# Nanobody design against a Planctomycetota octanoyltransferase

The target was an octanoyltransferase from Planctomycetota, possibly a single domain of the full protein. The site comprised an acid-rich helix, neighbouring strands and their flanking loops. The binder was a 113-residue nanobody, numbered sequentially rather than by an antibody scheme.

Target sequence: MTNLRLVNVAVMNSAVKTDSDVVLVESPGRVPFAEIHQHMLDLQAELGTAVDSDLRQRVLLFEPSPVVTLGSGAQGENSILEEAKLSQHGIDRYSVDRGGEATYHGPGQLLAYPVIQLQEHERDLHVLLRNLEEAILLTLGDWNIEGQRDEDNTGVWVGDSKIASVGLSVRRWVTGHGLALYVSGNQEPFQWIIPCGLKNCKITTMESLLGSSVEIPAVEARLKFHLLNLLNRTEVSS

Starting nanobody: DVQLVESGGGLVQPGGSLRLSCAASESTFSGKDMAWYRQGPGEQRELVAVIYVYSAPEYADSVKGRFTISRDNAKNMVYLLMSNLRPEDTAVYYCNRNRNGPWGQGTQVTVSS

In silico complex, binder last:
């Protein structure tokens, strides 16, 4: 085994771009969660199984239909406080293969799912999760919102209120899931579940903090820029 | 379990046009990226065009501006319209979701003066 030295993050962020560092960014706007989640799973499986796959790596940027997802850390029905309200509002729940607890996704949230094939030097999931959080922090900074991490929980907070969730799956070194940034909209359904694994997890949005309208496409453009840079990926030229 | 049937190939003169068709099962087609590949005499199979679920199609440099990929979701069909054909386009053409198969029989395109 040759001398293994940690590559400086700054050096990797400035590395020469190759075809393996190229992603296709898909931004369908509002989309049913079940459809884009299945698309993500298909891409993740296909990228992970073929030596000569011609399949592009992806970053999926979208605003989902209302859904509750139960990650690998969730306690099933014990993560649901108000099942009747979920049913009444037509909010389905899905068990999914990401880290973390239960969460809610819906209109006003911007989701980013990188489906990328991790090179050998990128195979540190803690660094990946930190980079997802950093992309969120930098994006919030573009609106003069100062967020912070929590030592014990993944995600991004402003004060005591959570403004973004982060959770990954990795299969055959291909990532799935990613992050959700709460930009706007009604986030009341968080009250009907136990998110973060904590009772009384407070939720906020960029619009709530700024007291004015925030356009999801503007946030998407900045999040895309920061995320691609931190993942050391370049978007396919159109 | 994957069923793909390519058709529409034939003999054509340089500068001519052909439209290839790919009939796929719903489980192979619905909600999936689809692609056309080709394999020329003595060559490796290569990607020609891809049609994505949420993005514009992508083409190999050698066929950009001459070939158009399209799909009909109601019929589970993928098409490749080939225009201004050249002898270098001579190959067996295949459709598939990815390079790893299983592959259909393909359809022969021969461009000859």
């Amino acid at each position: 085994m040759t001398n293994l030295r940690l590559v400086n993050v700054a050096v990797m962020n400035s590395a020469v771009k190759t075809d393996s560092d190229v992603v296709l960014v898909e931004s369908p706007g509002r989309v049913p969660f079940a459809e884009i989640h299945q698309h993500m799973l298909d891409l993740q499986a296909e990228l992970g199984t073929a030596v000569d796959s011609d399949l592009r790596q992806r970053v999926l940027l979208f605003e989902p239909s209302p859904v509750v997802t139960l990650g690998s850390g969730a306690q099933g029905e014990n993560s649901i406080l108000e099942e009747a309200k979920l049913s009444q509002h037509g909010i389905d729940r899905y068990s999914v293969d990401r880290g973390g607890e239960a969460t809610y996704h819906g209109p006003g949230q911007l989701l980013a799912y990188p489906v990328i094939q991790l090179q050998e030097h990128e195979r540190d999931l803690h660094v990946l999760l930190r980079n997802l959080e950093e992309a969120i922090l930098l994006t919030l900074g573009d609106w003069n919102i100062e967020g912070q991490r929590d030592e014990d929980n993944t995600g991004v907070w402003v004060g005591d209120s959570k403004i973004a969730s982060v959770g990954l799956s990795v299969r055959r070194w291909v990532t799935g899931h990613g992050l959700a940034l709460y930009v706007s909209g009604n986030q009341e359904p968080f009250q009907w579940i136990i998110p973060c694994g904590l009772k009384n997890c407070k939720i906020t949005t960029m619009e709530s903090l700024l007291g004015s309208s925030v356009e999801i496409p503007a946030v998407e453009a900045r999040l895309k820029f920061h995320l691609l840079n931190l993942l050391n990926r370049t978007e396919v030229s159109s | 379990d994957v069923q793909l049937v390519e058709s529409g190939g034939g003999l054509v003169q340089p500068g001519g046009s052909l439209r290839l068709s790919c009939a796929a099962s719903e489980s192979t087609f619905s909600g999936k990226d689809m692609a056309w590949y080709r394999q020329g005499p003595g060559e490796q199979r290569e990607l020609v065009a891809v049609i994505y679920v949420y993005s514009a199609p992508e083409y190999a440099d050698s066929v950009k501006g001459r070939f158009t990929i399209s799909r009909d979701n109601a019929k589970n069909m993928v098409y490749l319209l080939m225009s201004n054909l050249r002898p270098e386009d001579t190959a067996v053409y295949y459709c598939n979701r990815n390079r790893n198969g299983p592959w259909g029989q393909g359809t022969q395109v021969t461009v000859s003066s």

Initially, the binder's CDR2 lay against the target from Leu24 to His39. Binder residues Lys32, Asp33, Glu58, Arg97 and Arg99 formed salt bridges with target residues Asp42, Arg58, Arg56, Glu46 and Asp54, respectively.

All structures and binding effects here came from computation, not experiment. Each step edited the current lead, the best design so far, and was compared with it.

## Step 1

Changing Arg99 to Lys in CDR3 was predicted to be neutral. The arginine had formed a salt bridge with target Asp54. Lysine paired with target Asp52 instead, hydrogen-bonded to its backbone and still touched Asp54. This acidic loop apparently accommodated either positive side chain. The starting design remained the current lead.

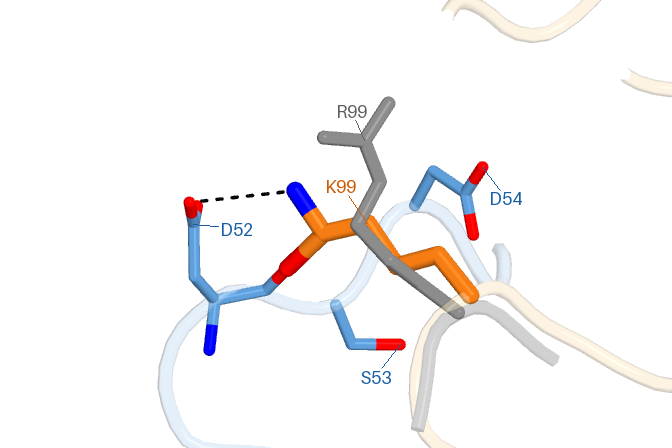
Arg99 to Lys beside target Asp52, Ser53 and Asp54, with the old side chain gray, the new one orange and target residues blue. Each close-up shows one of several predicted models, with close polar atoms joined by dashes; only those that persist from model to model count as bonds in the text.

## Step 2

With Tyr54 to Lys in CDR2, plus Asn98 to Lys and Arg99 to Tyr in CDR3, the nanobody was expected to be a much weaker binder. It could not be placed reliably on the target. Tyr54 had rested against target Glu26, Pro28, Val31, Ile36 and His39, a partly nonpolar patch that probably suited a ring better than a charged chain. Arg99 also gave up its charge, while Asn98 had only grazed target Glu46. The edits' effects could not be separated, and none was kept.

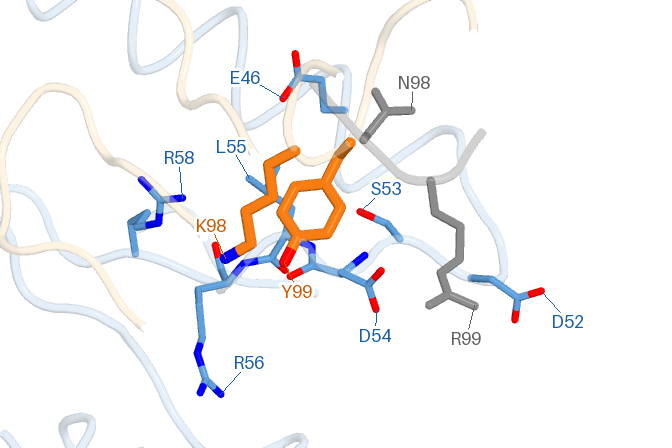
Arg99 to Tyr and Asn98 to Lys, overlaid on the earlier pose near target Glu46, Asp54 and Leu55.

## Step 3

Combining Asp33 to Asn in CDR1 with Tyr54 to Lys and Arg99 to Gln was predicted to be strongly deleterious. No dependable binding mode emerged. Besides removing the ring at 54, the edits neutralized the partners of target Arg58 and Asp54. Any of these losses could have mattered, and the current lead stood.

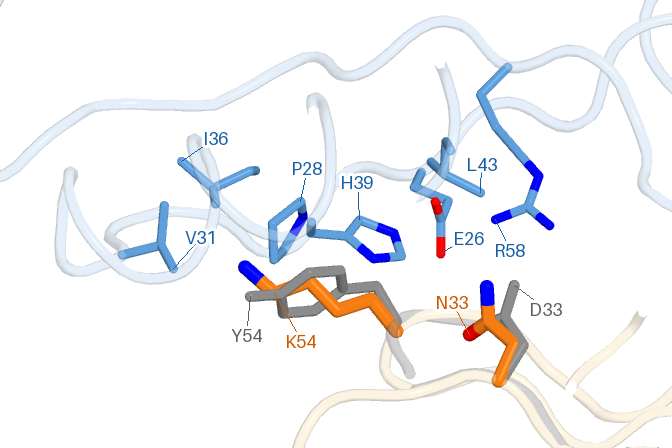
Tyr54 to Lys and Asp33 to Asn, overlaid on the earlier pose near target Glu26, Ile36, His39 and Arg58.

## Step 4

Tyr54 to Phe, together with Asn98 to Met and Asn100 to Leu in CDR3, was predicted to be beneficial. Phe54 retained tyrosine's packing and its backbone hydrogen bond to target Glu26, so the hydroxyl seemed dispensable.

Both asparagines had made only marginal contact. Met98 now lay against target Asp54 and Leu55, with a backbone-to-backbone hydrogen bond to Asp54, while Leu100 settled against target Glu46, Ala50, Ser53 and Leu55. Larger nonpolar side chains plausibly filled this space better, although no edit was tested alone.

Elsewhere, binder Lys32 gained a salt bridge to target Glu46, and framework Tyr37 replaced Leu47 against target Asp54. Binder Tyr52 traded packing on target Arg58 for a hydrogen bond to target Arg56. This variant became the current lead.

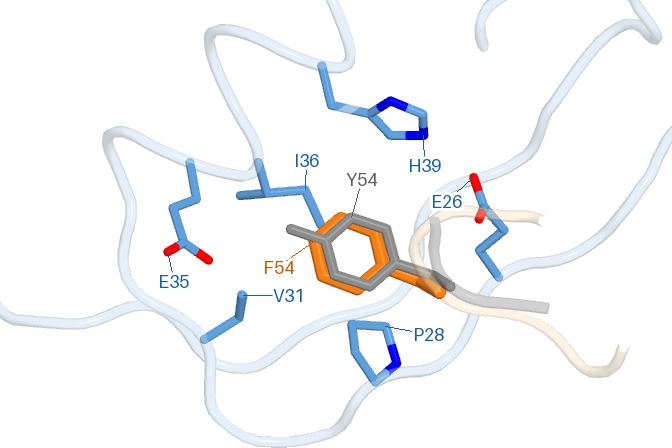
Tyr54 to Phe among target Glu26, Pro28, Val31, Glu35, Ile36 and His39.

## Step 5

The variant carrying Tyr52 to Trp in CDR2, Arg99 to Ser and Leu100 to Ile was expected to be a far weaker binder. Its position on the target was uncertain. Tryptophan lacked the hydroxyl that may have linked Tyr52 to target Arg56, serine could not form a salt bridge with target Asp54, and isoleucine branched closer to the backbone than leucine. The main cause was unresolved, and all were discarded.

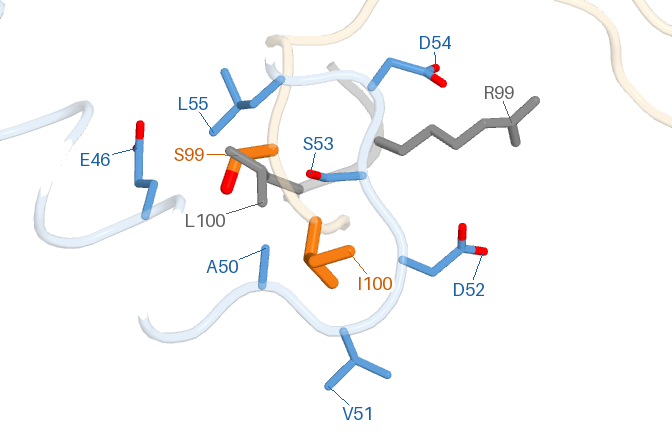
Leu100 to Ile and Arg99 to Ser, overlaid on the earlier pose near target Glu46 and the Ala50–Leu55 loop.

## Step 6

Arg99 to Lys, now between Met98 and Leu100, was predicted to be harmless, with no clear gain. The salt bridge again moved from target Asp54 to Asp52, and lysine leaned on target Ser53 and Asp54. Exchanging one acidic partner for another seemed an even trade, so Arg99 stayed.

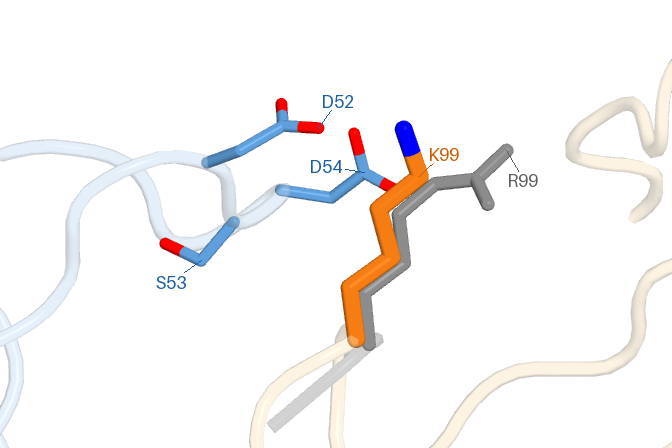
Arg99 to Lys next to target Asp52, Ser53 and Asp54.

## Step 7

Together, Phe54 to Tyr, Ser55 to Ala in CDR2 and Met98 to Gly were predicted to be very harmful. The model found no convincing placement. Tyrosine had already fitted at 54 in the starting design, and alanine was a small change beside target Leu24. Suspicion therefore fell on glycine, which removed the side chain lying against target Asp54 and Leu55, though this step could not establish that. The current lead was unchanged.

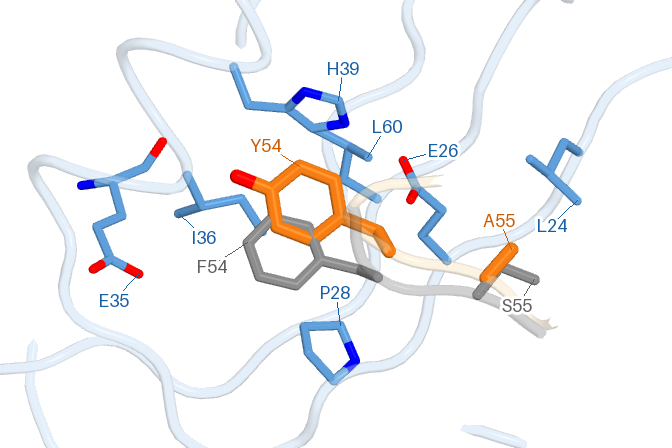
Phe54 to Tyr and Ser55 to Ala, overlaid on the earlier pose near target Leu24, Glu26 and His39.

## Step 8

Replacing Arg97 with His in CDR3 gave what was expected to be a stronger binder. Arginine's salt bridge to target Glu46 gave way to a hydrogen bond and packing against the same residue. The compact ring may have fitted more closely, and with binder Lys32 already paired to Glu46, another positive charge may have added little. His97 was carried forward.

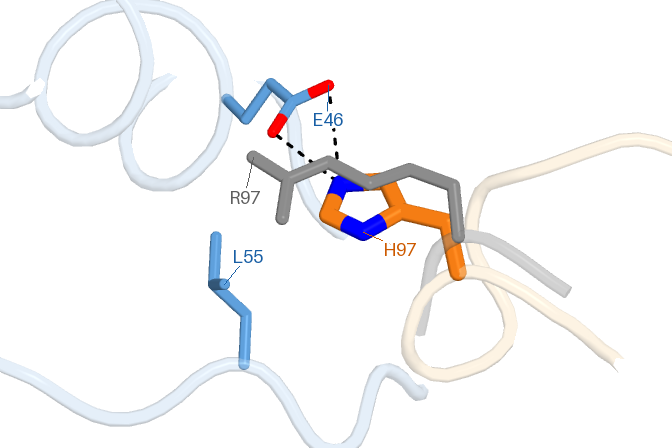
Arg97 to His beside target Glu46 and Leu55.

## Step 9

A combination of Asp33 to Trp, Phe54 to Leu and His97 to Tyr was predicted to be highly deleterious. No trustworthy complex was obtained. The edits removed the acid facing target Arg58, took the ring from the patch around target Ile36 and enlarged the residue beside target Glu46. Lost charge pairing, poorer packing or crowding could each have contributed. None was retained.

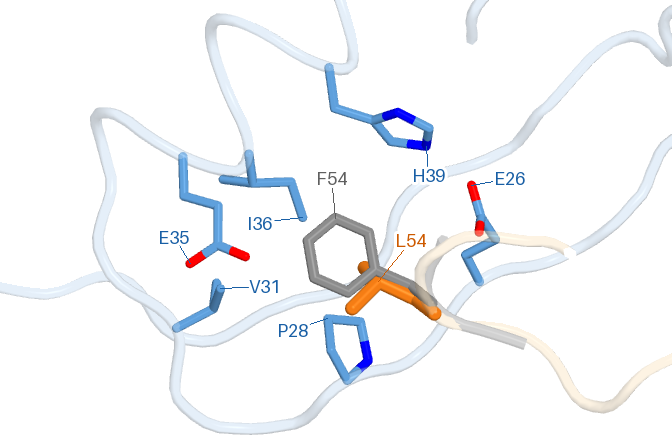
Phe54 to Leu, overlaid on the earlier pose among target Glu26, Pro28, Val31, Ile36 and His39.

## Step 10

On its own, Met98 to Gly was predicted to be very harmful. Methionine's packing and backbone hydrogen bond disappeared, leaving glycine only brushing target Glu46 and Leu55. Binder His97 lost its hydrogen bond to target Glu46, and binder Tyr52 lost its bond to target Arg56. Binder Lys32 returned from target Glu46 to Asp42, and binder Leu47 again touched target Asp54.

The interface thus slid back toward its starting arrangement, suggesting that methionine helped hold CDR3 in place. This edit might also have accounted for step 7. Met98 stayed.

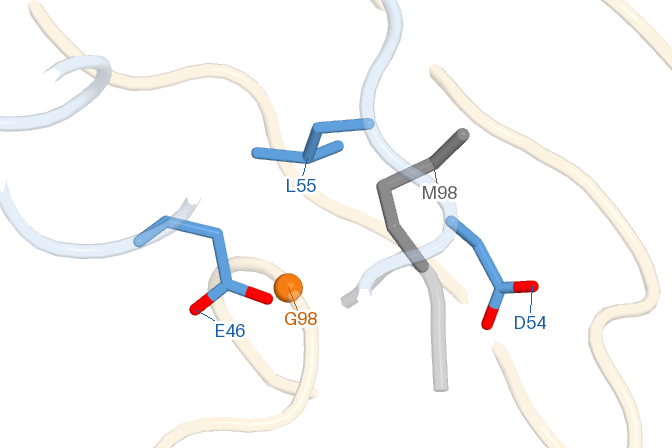
Met98 to Gly near target Glu46, Asp54 and Leu55.

## Step 11

Asp33 to Val, Phe54 to Arg and Met98 to Asn yielded what was expected to be a much weaker binder. Its docking was unreliable. Valine could not pair with target Arg58, arginine brought charge to the patch around target Val31 and Ile36, and asparagine had made little contact at 98 in the starting design. Their individual costs were unknown, and the current lead was kept.

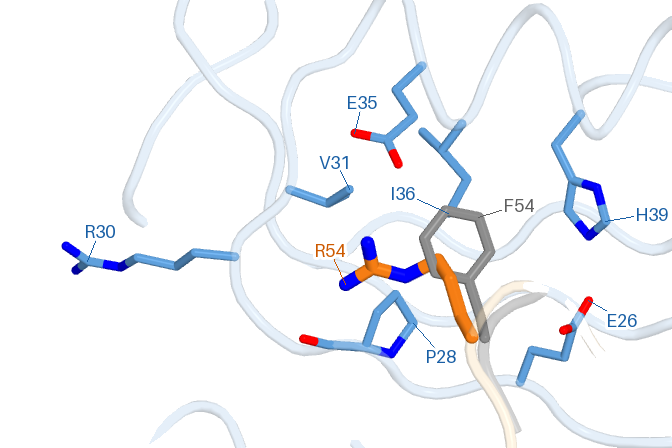
Phe54 to Arg, overlaid on the earlier pose near target Glu26, Val31, Glu35 and Ile36.

## Step 12

The single edit Asp33 to Asn was predicted to be strongly deleterious. The salt bridge with target Arg58 vanished, and the nanobody adopted a different pose, with Asn33 hydrogen-bonded to target His39 and Asp42. Because the two side chains are almost the same size, the negative charge probably helped fix the binder's orientation. Steps 3, 9 and 11 had also removed it. Asp33 was retained.

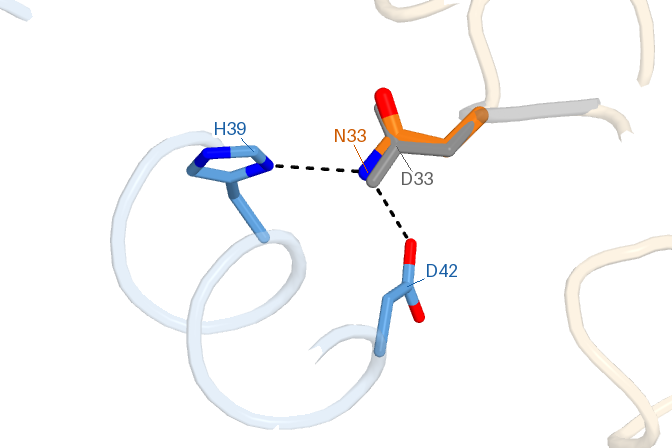
Asp33 to Asn near target His39 and Asp42, with the old binder overlaid on the new pose.

## Step 13

Gly31 to Arg in CDR1, with Val53 to Leu and Ser55 to Ala in CDR2, was predicted to be helpful. Glycine had scarcely reached target His39, whereas Arg31 lay along target Gln38 and formed a salt bridge with target Asp42. Leu53 and Ala55 kept their predecessors' contacts with target His39 and Leu24, respectively. The new charge pair was a plausible explanation, but better nonpolar packing could also have contributed. All three edits entered the current lead.

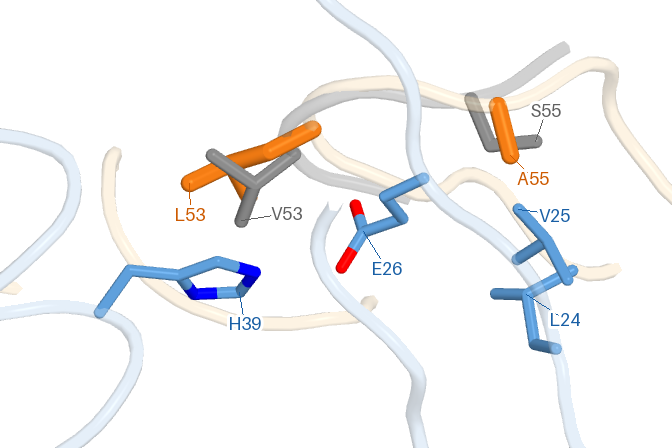
Ser55 to Ala and Val53 to Leu beside target Leu24, Val25, Glu26 and His39.

## Step 14

With Phe54 to Ile, Glu58 to Gln in CDR2 and Met98 to Phe, the design was expected to be a far weaker binder. No well-supported pose was found. Isoleucine lacked the flat ring that had covered target Pro28, Val31 and Ile36, and glutamine could not keep the salt bridge to target Arg56. Phenylalanine may have been too rigid for methionine's place beside target Leu55. No single cause was isolated, and the edits were dropped.

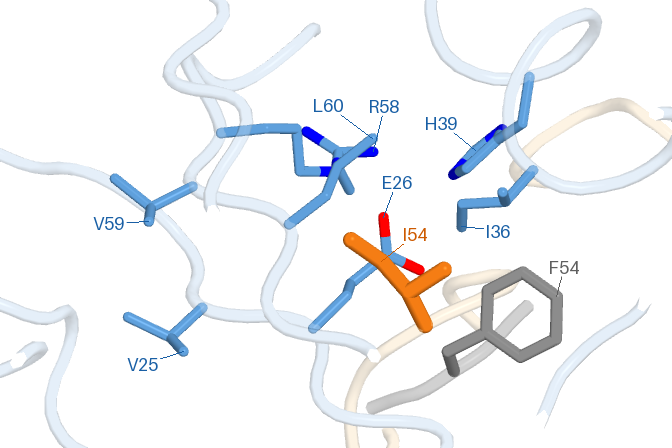
Phe54 to Ile, overlaid on the earlier pose near target Glu26, Ile36 and His39.

## The resulting design

The best design came from step 13 and was expected to be a much stronger binder than the start, with a confidently modelled interface. It carried Arg31, Leu53, Phe54, Ala55, His97, Met98 and Leu100 as its changed residues.

Final nanobody: DVQLVESGGGLVQPGGSLRLSCAASESTFSRKDMAWYRQGPGEQRELVAVIYLFAAPEYADSVKGRFTISRDNAKNMVYLLMSNLRPEDTAVYYCNHMRLGPWGQGTQVTVSS

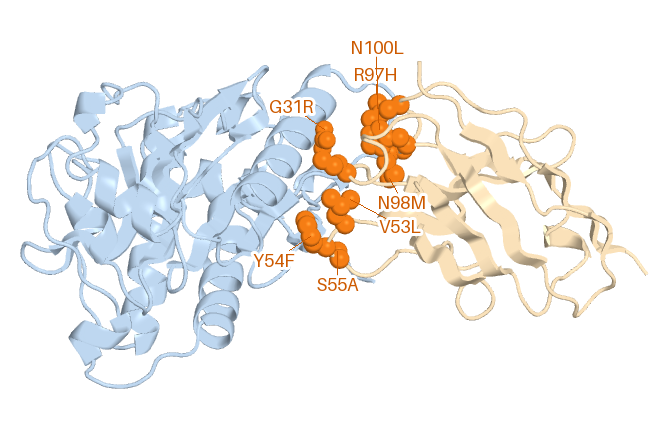
The final complex, with the target pale blue, the binder pale orange and side chains differing from the start as orange spheres.

## What this target wants

Single edits gave the firmest guidance. The predictions favored an acid at binder position 33 facing target Arg58, histidine over arginine at 97 beside target Glu46, and methionine at 98 against the target's Asp54–Leu55 loop. Arginine and lysine served about equally at 99.

Combined edits suggested an aromatic ring at binder position 54 for the patch around target Pro28, Val31 and Ile36, leucine at 100 beside target Ala50 and Leu55, and arginine at 31 facing target Asp42. The favored design also paired binder Lys32 with target Glu46, and binder Tyr52 and Glu58 with target Arg56.

The predictions argued most clearly against neutralizing Asp33 or shrinking Met98 to glycine. Losing the ring at 54 or the positive charge at 99 also accompanied large predicted losses, though only alongside other edits.